The site on this target is a problem of mixed chemistry. Its central helix presents acidic side chains, E104 and E108, next to a greasy one, L107. Nearby strands and loops add more acids (E41, D21, D116), several lysines, and stretches of exposed backbone. A binder has to answer charge with charge, cover the small greasy patch, and give the polar groups it buries hydrogen-bonding partners.

The target is annotated as dihydroorotase from Christiangramia, and the sequence may be one domain of it. The binder is a nanobody, a single antibody domain that makes contact mainly through three loops, CDR1 to CDR3. Residues of both chains are numbered sequentially along the sequences shown, not by an antibody scheme. The structures and binding outcomes below were all computed from predicted interfaces; none has been measured.

Target sequence: MRNLQILLFVILMGFSALAQDKKPVIGDRFVLHVSEHHHLESLLAPQKNFILKKNGVVNFKSLHGIPLYVSAVITKKAYTRLILKRLDGRKFFNAFSSISVNYEQALELGEIQQKD

Starting nanobody: QVQLVESGGGLVQAGGSLRLSCAASGFLSYNSNVAWYRQAPGKEREWVAAIRSLGGRAKYADSVKGRFTISRDNAKNTVYLQMNSLKPEDTAVYYCYVKGPSAYWGQGTQVTVSA

In the starting model, the binder's CDR3 lay along the helix. Y97 packed on the target's D21, L107 and E108 and hydrogen-bonded to the backbone of E104, while K99 sat against E104 and E108. From CDR1, N33 hydrogen-bonded to E108. From CDR2, R52 formed a salt bridge with E41. Framework residues Y37, E44, R45 and W47 held the edge of the site. Each variant below changed one residue of the working design, meaning the best design so far.

### K99N

As a result of K99N, predicted affinity decreased sharply, and the starting nanobody remained the working design. K99 sits in CDR3, where its side chain hydrogen-bonded to the backbone of the target's A78 and packed on E104 and E108. The model gave N99 no reliable placement. A likely reason is charge: lysine is positive and suits two glutamates, whereas asparagine is neutral and shorter.

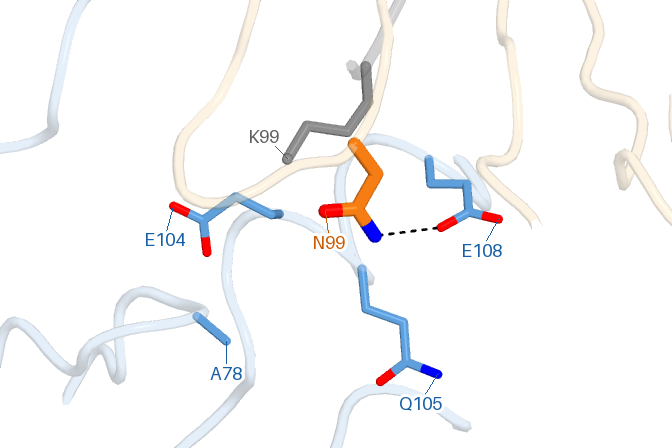
K99N in CDR3, with the old side chain in gray, the new one in orange and the target's A78, E104, Q105 and E108 in blue. Here and below, any dashes link polar atoms that lie close in one sampled model; a bond that most other predictions lack is treated as absent in the text.

### R52I

R52I vs. the working design, on predicted binding: a large advantage to the working design, which was kept. R52, in CDR2, made a salt bridge with the target's E41. Isoleucine is uncharged and cannot form one, and the model could not place I52 with confidence. Loss of that charge pairing probably explains much of the drop.

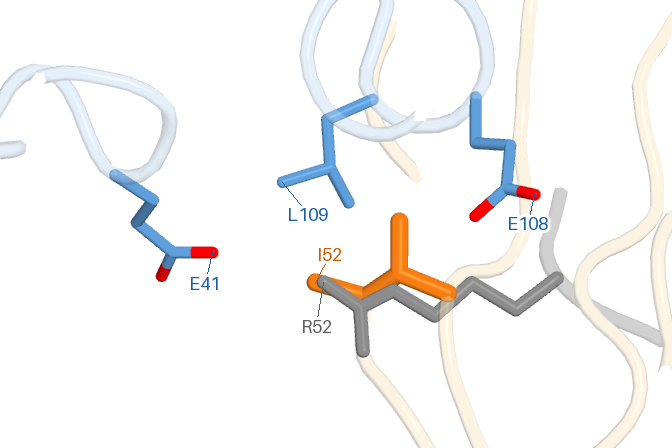
R52I in CDR2, near the target's E41, E108 and L109.

### Y104L

Predicted binding to the target after Y104L: improved, tentatively, and this variant became the new working design. Y104, near the end of CDR3, had packed on the target's Q20; L104 made no steady contact of its own. The whole pose shifted. K99 gained packing on Q105 but lost its hydrogen bond to the backbone of A78, and the backbone pairings of A103 with D21 and of W105 with A19 disappeared. On paper more was lost than gained, so the contacts do not explain the improvement.

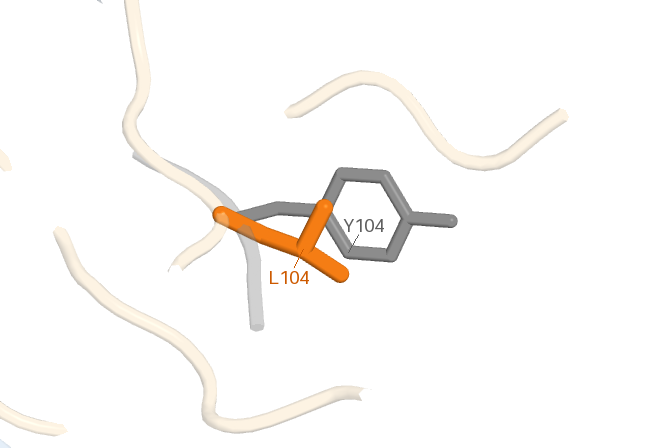
Y104L in CDR3, with the old binder laid onto the new pose and no target residue close enough to be drawn.

### A103S

A103S weakened predicted binding to the target, so the working design stayed as it was, with L104 in place. A103 is the CDR3 residue just before L104. In the shifted pose it made only faint contact with the target's E104 and L107; S103 touched Q20 and E104 just as lightly. Serine is slightly larger and more polar than alanine, which may suit this spot less well, but contacts this slight are thin evidence.

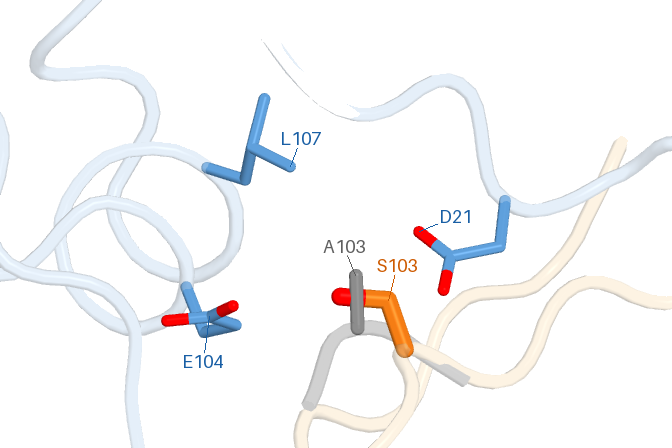
A103S in CDR3, near the target's D21, E104 and L107.

### G100L

As a result of G100L, predicted affinity fell by a large margin, and the change was dropped. G100 follows K99 in CDR3 and only grazed the target's A78 and E104. L100 grazed A78 alone, and neighboring K99 lost its packing on E108. Glycine has no side chain, so the added bulk of leucine may have disturbed the lysine beside it.

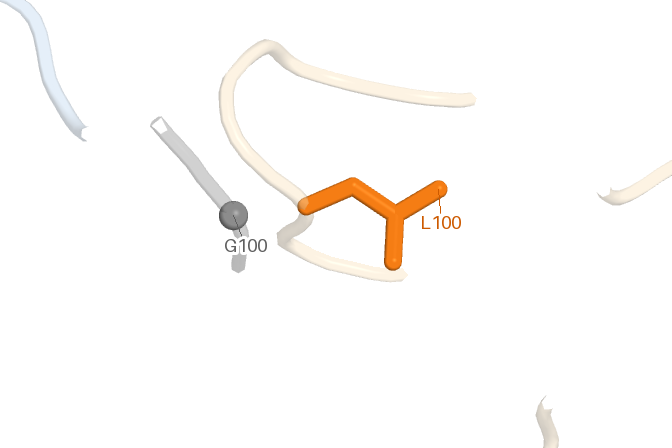
G100L in CDR3, with no target residue close enough to be drawn.

### Y97Q

Y97Q vs. the working design, on predicted binding: a large advantage to the working design, which did not change. Y97, at the start of CDR3, hydrogen-bonded through its side chain to the backbone of the target's E104 and packed on L107 and E108. Q97 had no dependable position in the model. Glutamine can hydrogen-bond, but it has no aromatic ring to cover L107, which is a plausible reason for the loss.

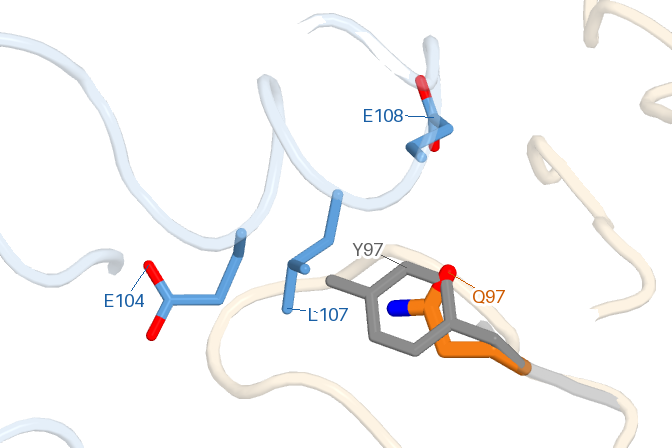
Y97Q in CDR3, laid onto the earlier design's pose, near the target's E104, L107 and E108.

### K99N, in the new working design

Predicted binding to the target after K99N: much reduced, if tentatively, and K99 was retained. This was the first change again, now tested alongside L104. K99 packed on the target's E104, Q105 and E108. This time N99 could be placed: it packed on E104 and E108 and even hydrogen-bonded to E108, though the pose shifted and contact with Q105 was gone. A hydrogen bond from a neutral side chain apparently did not make up for the missing positive charge.

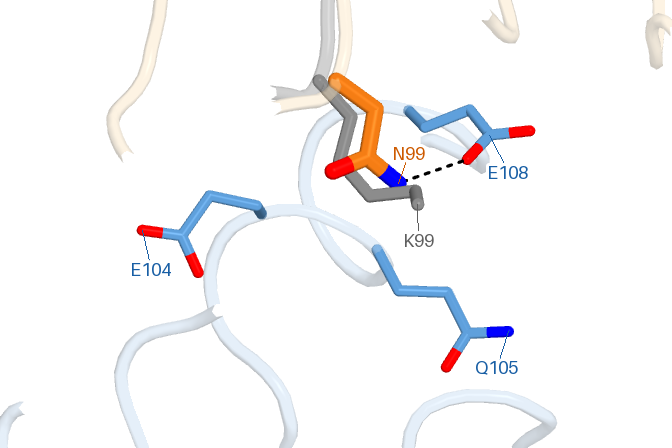
K99N in the new working design, near the target's E104, Q105 and E108.

### K99F

K99F greatly weakened predicted binding to the target, and the working design was left alone. Phenylalanine brought a large aromatic ring to the place where K99 had packed on E104, Q105 and E108, but the model found no trustworthy position for it. A greasy, uncharged ring is a poor partner for two glutamates, which probably accounts for the result.

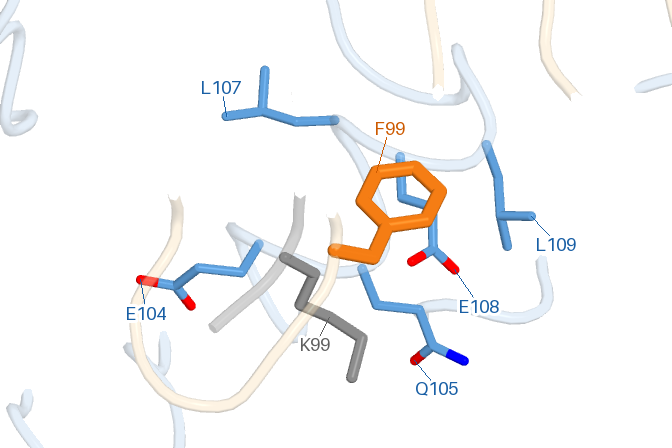
K99F in CDR3, laid onto the earlier design's pose, near the target's E104, Q105, L107, E108 and L109.

### S102E

As a result of S102E, predicted affinity decreased, and S102 was kept. This CDR3 residue brushed the target's E104 both before and after the change. Elsewhere, K99 lost its packing on E108. Glutamate put a negative charge beside an acidic stretch of the target, so repulsion is the likely cause.

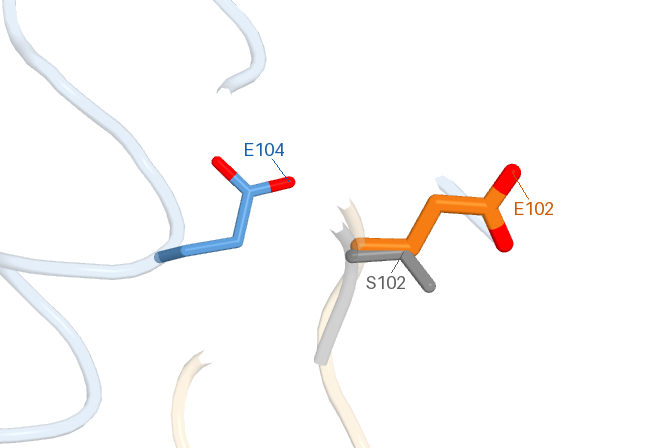
S102E in CDR3, near the target's E104.

### Y97H

Y97H vs. the working design, on predicted binding: a large advantage to the working design, so Y97 stayed. Histidine is aromatic and can hydrogen-bond, which makes it a closer relative of tyrosine than glutamine is. Even so, H97 had no reliable pose in which to replace the contacts with E104, L107 and E108. Its ring is smaller and lacks tyrosine's hydroxyl group, so it may fall short on both reach and coverage.

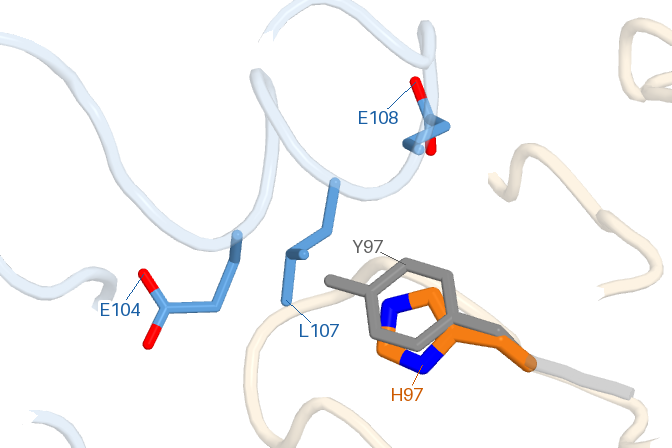
Y97H in CDR3, laid onto the earlier design's pose, near the target's E104, L107 and E108.

### Y97R

Predicted binding to the target after Y97R: much reduced, if tentatively, with no update to the working design. An arginine might look attractive near E104 and E108, since it is long and positive. The model nonetheless could not settle R97 at the interface. Y97 also packed on the greasy L107, and a charged, non-aromatic side chain is probably a poor substitute there.

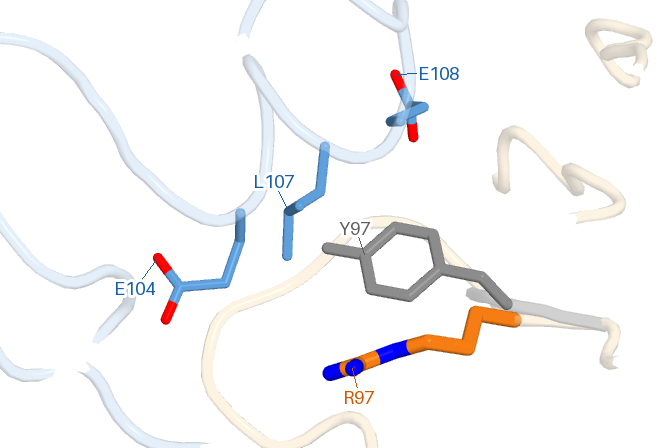
Y97R in CDR3, laid onto the earlier design's pose, near the target's E104, L107 and E108.

### K99A

K99A greatly weakened predicted binding to the target, and the lysine was kept. Alanine cut the side chain back to a single methyl group, removing both the length and the charge that K99 had offered to E104, Q105 and E108. A99 had no well-defined contact in the model. The result fits the earlier asparagine and phenylalanine variants, which also lacked the positive charge.

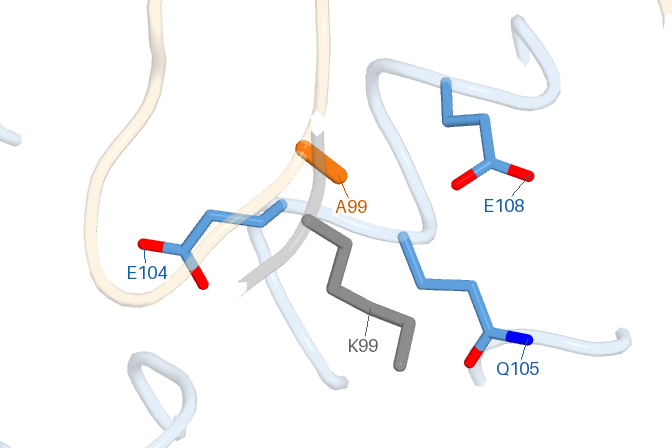
K99A in CDR3, near the target's E104, Q105 and E108.

### G100V

As a result of G100V, predicted affinity decreased, and the glycine remained. V100 lost even the light touch that G100 had on A78 and E104. Two contacts appeared elsewhere, P101 on the target's A78 and the binder's Q107 on F15, but K99 lost its packing on both Q105 and E108. As with leucine, a bulkier residue here went with a weaker hold by K99, which may be the reason.

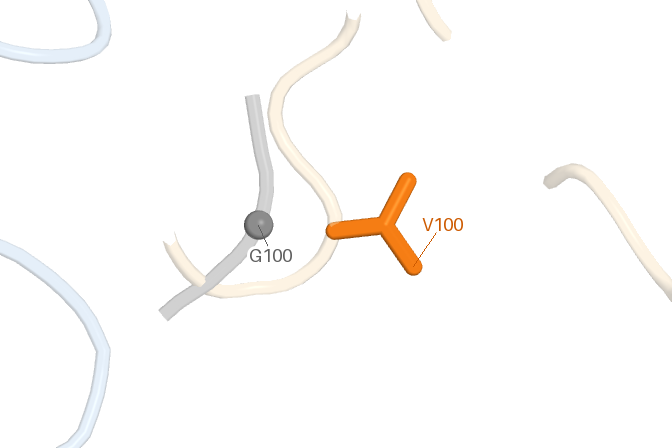
G100V in CDR3, with no target residue close enough to be drawn.

### A103V

A103V vs. the working design, on predicted binding: a large advantage to the working design, which went forward unchanged. A103 made only light contact with the target's E104 and L107, and V103 had no confident placement at all. Valine is bulkier than alanine, so limited room is a reasonable guess, in line with the smaller loss seen for serine.

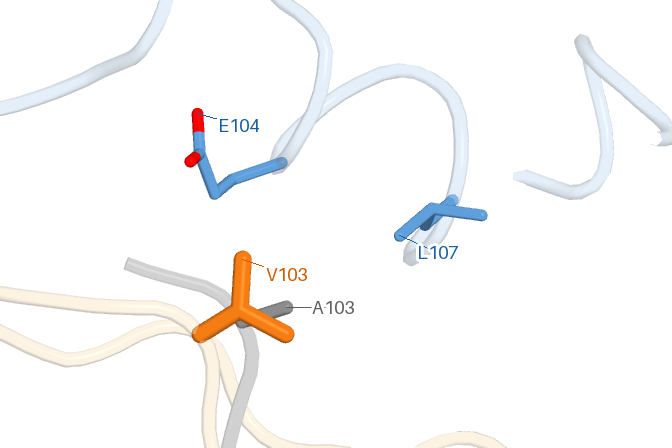
A103V in CDR3, laid onto the earlier design's pose, near the target's E104 and L107.

### Y97A

Predicted binding to the target after Y97A: much reduced, if tentatively, and the tyrosine was retained. Alanine has neither a ring to pack on L107 and E108 nor a side-chain group to hydrogen-bond with the backbone of E104. A97 had no secure position in the model, and the loss of both features probably explains the result.

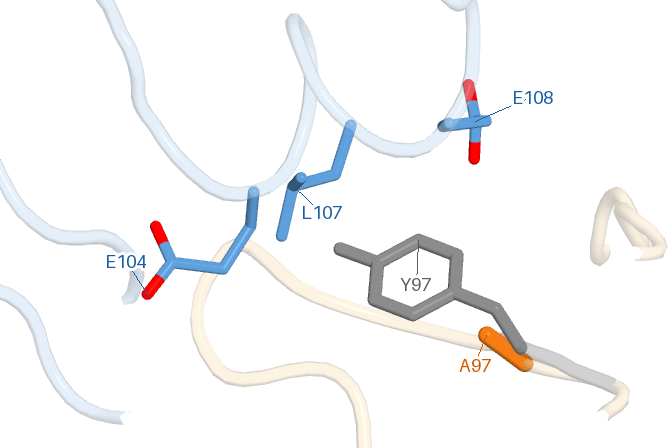
Y97A in CDR3, laid onto the earlier design's pose, near the target's E104, L107 and E108.

### Y97I

Y97I greatly weakened predicted binding to the target, so the working design still stood. Isoleucine is greasy and might have been expected to cover L107, yet I97 was not placed with confidence. It cannot hydrogen-bond to the backbone of E104 through its side chain, and it is smaller than tyrosine. Greasiness alone was apparently not enough.

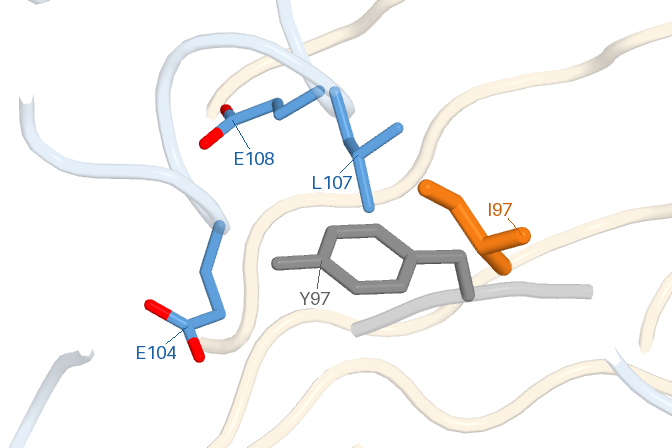
Y97I in CDR3, near the target's E104, L107 and E108.

### N33S

As a result of N33S, predicted affinity increased, and this variant became the working design, now with both S33 and L104. N33, in CDR1, hydrogen-bonded to the target's E108 and packed on it; the smaller S33 did both as well. New contacts appeared at the binder's front edge, where V2 and L4 paired backbone to backbone with A19 and A17, and L4 packed on A19. These may account for the gain, although the model does not show how the change at position 33 led to them.

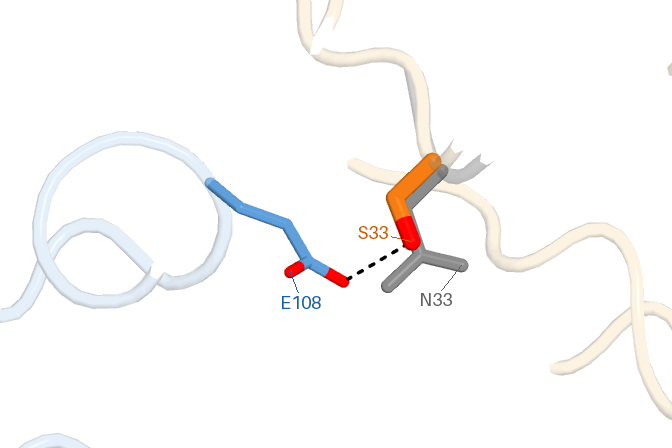
N33S in CDR1, with the old binder laid onto the new pose, near the target's E108.

### L104V

L104V vs. the working design, on predicted binding: an advantage to the working design, so L104 was kept. In the latest pose L104 packed on the target's A19, and V104 made no steady contact. The V2 and L4 contacts with A17 and A19 vanished too, while E44 gained a side-chain hydrogen bond to the backbone of D116. Valine is shorter than leucine, and the loss of reach toward A19 is a likely cause.

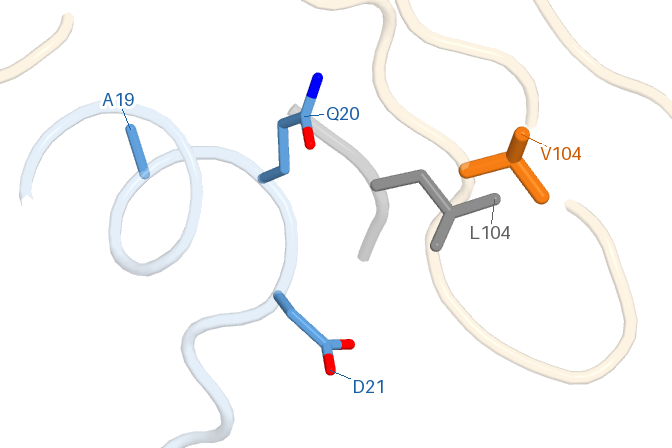
L104V in CDR3, near the target's A19, Q20 and D21.

### The best design and what this target wants

The best design overall was the starting nanobody with Y104L + N33S. Its predicted binding was far better than the starting design's, though the model was only moderately confident in the interface.

Final nanobody: QVQLVESGGGLVQAGGSLRLSCAASGFLSYNSSVAWYRQAPGKEREWVAAIRSLGGRAKYADSVKGRFTISRDNAKNTVYLQMNSLKPEDTAVYYCYVKGPSALWGQGTQVTVSA

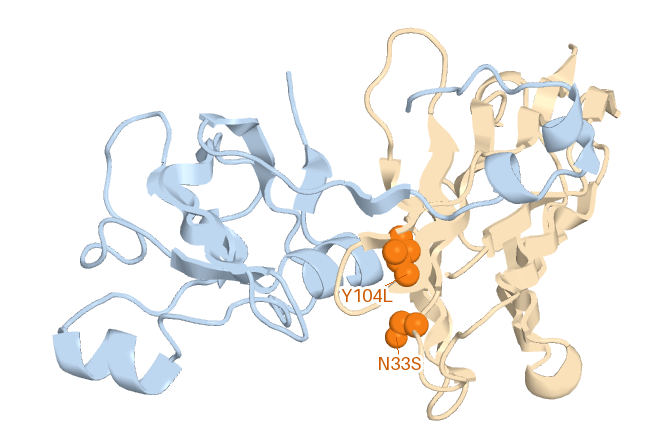
The whole final complex, with the target in pale blue, the binder in pale orange and the side chains that differ from the start, S33 and L104, as orange spheres.

At the center of the site, the predictions favor a tyrosine at binder position 97. It packs on the target's L107 and E108 and hydrogen-bonds to the backbone of E104. Glutamine, histidine, arginine, alanine and isoleucine all did much worse there. Each offered part of what tyrosine has, but none combined its large ring with its hydroxyl group.

Beside it, the predictions favor a positive charge at position 99, facing E104 and E108. Asparagine, alanine and phenylalanine all cost a great deal, and asparagine did so even when it hydrogen-bonded to E108. Arginine was not tried, so the evidence supports lysine specifically. A positive residue is also favored at position 52, where R52 pairs with E41 and, in the final model, with E108 as well; only isoleucine was tested against it.

The rest of CDR3 seems to want small residues. Glycine at 100 was preferred to leucine and valine, and alanine at 103 to serine and valine. At 102, serine was preferred to glutamate, a warning against adding negative charge near this acidic helix. At 104, leucine was preferred to both tyrosine and valine, although the contacts explain the second preference better than the first.

At position 33, a small polar residue that can hydrogen-bond to E108 is favored, with serine ahead of asparagine. The framework also contributes in the final model: V2 and L4 along A17 and A19, Y37 on L107, W47 on L109 and G110, and E44 paired with K115. None of these was varied, so their importance is inferred from contacts alone. Two places deserve caution, because like charges sit close together there: the binder's E44 near the target's D116, and the binder's R45 near the target's K22.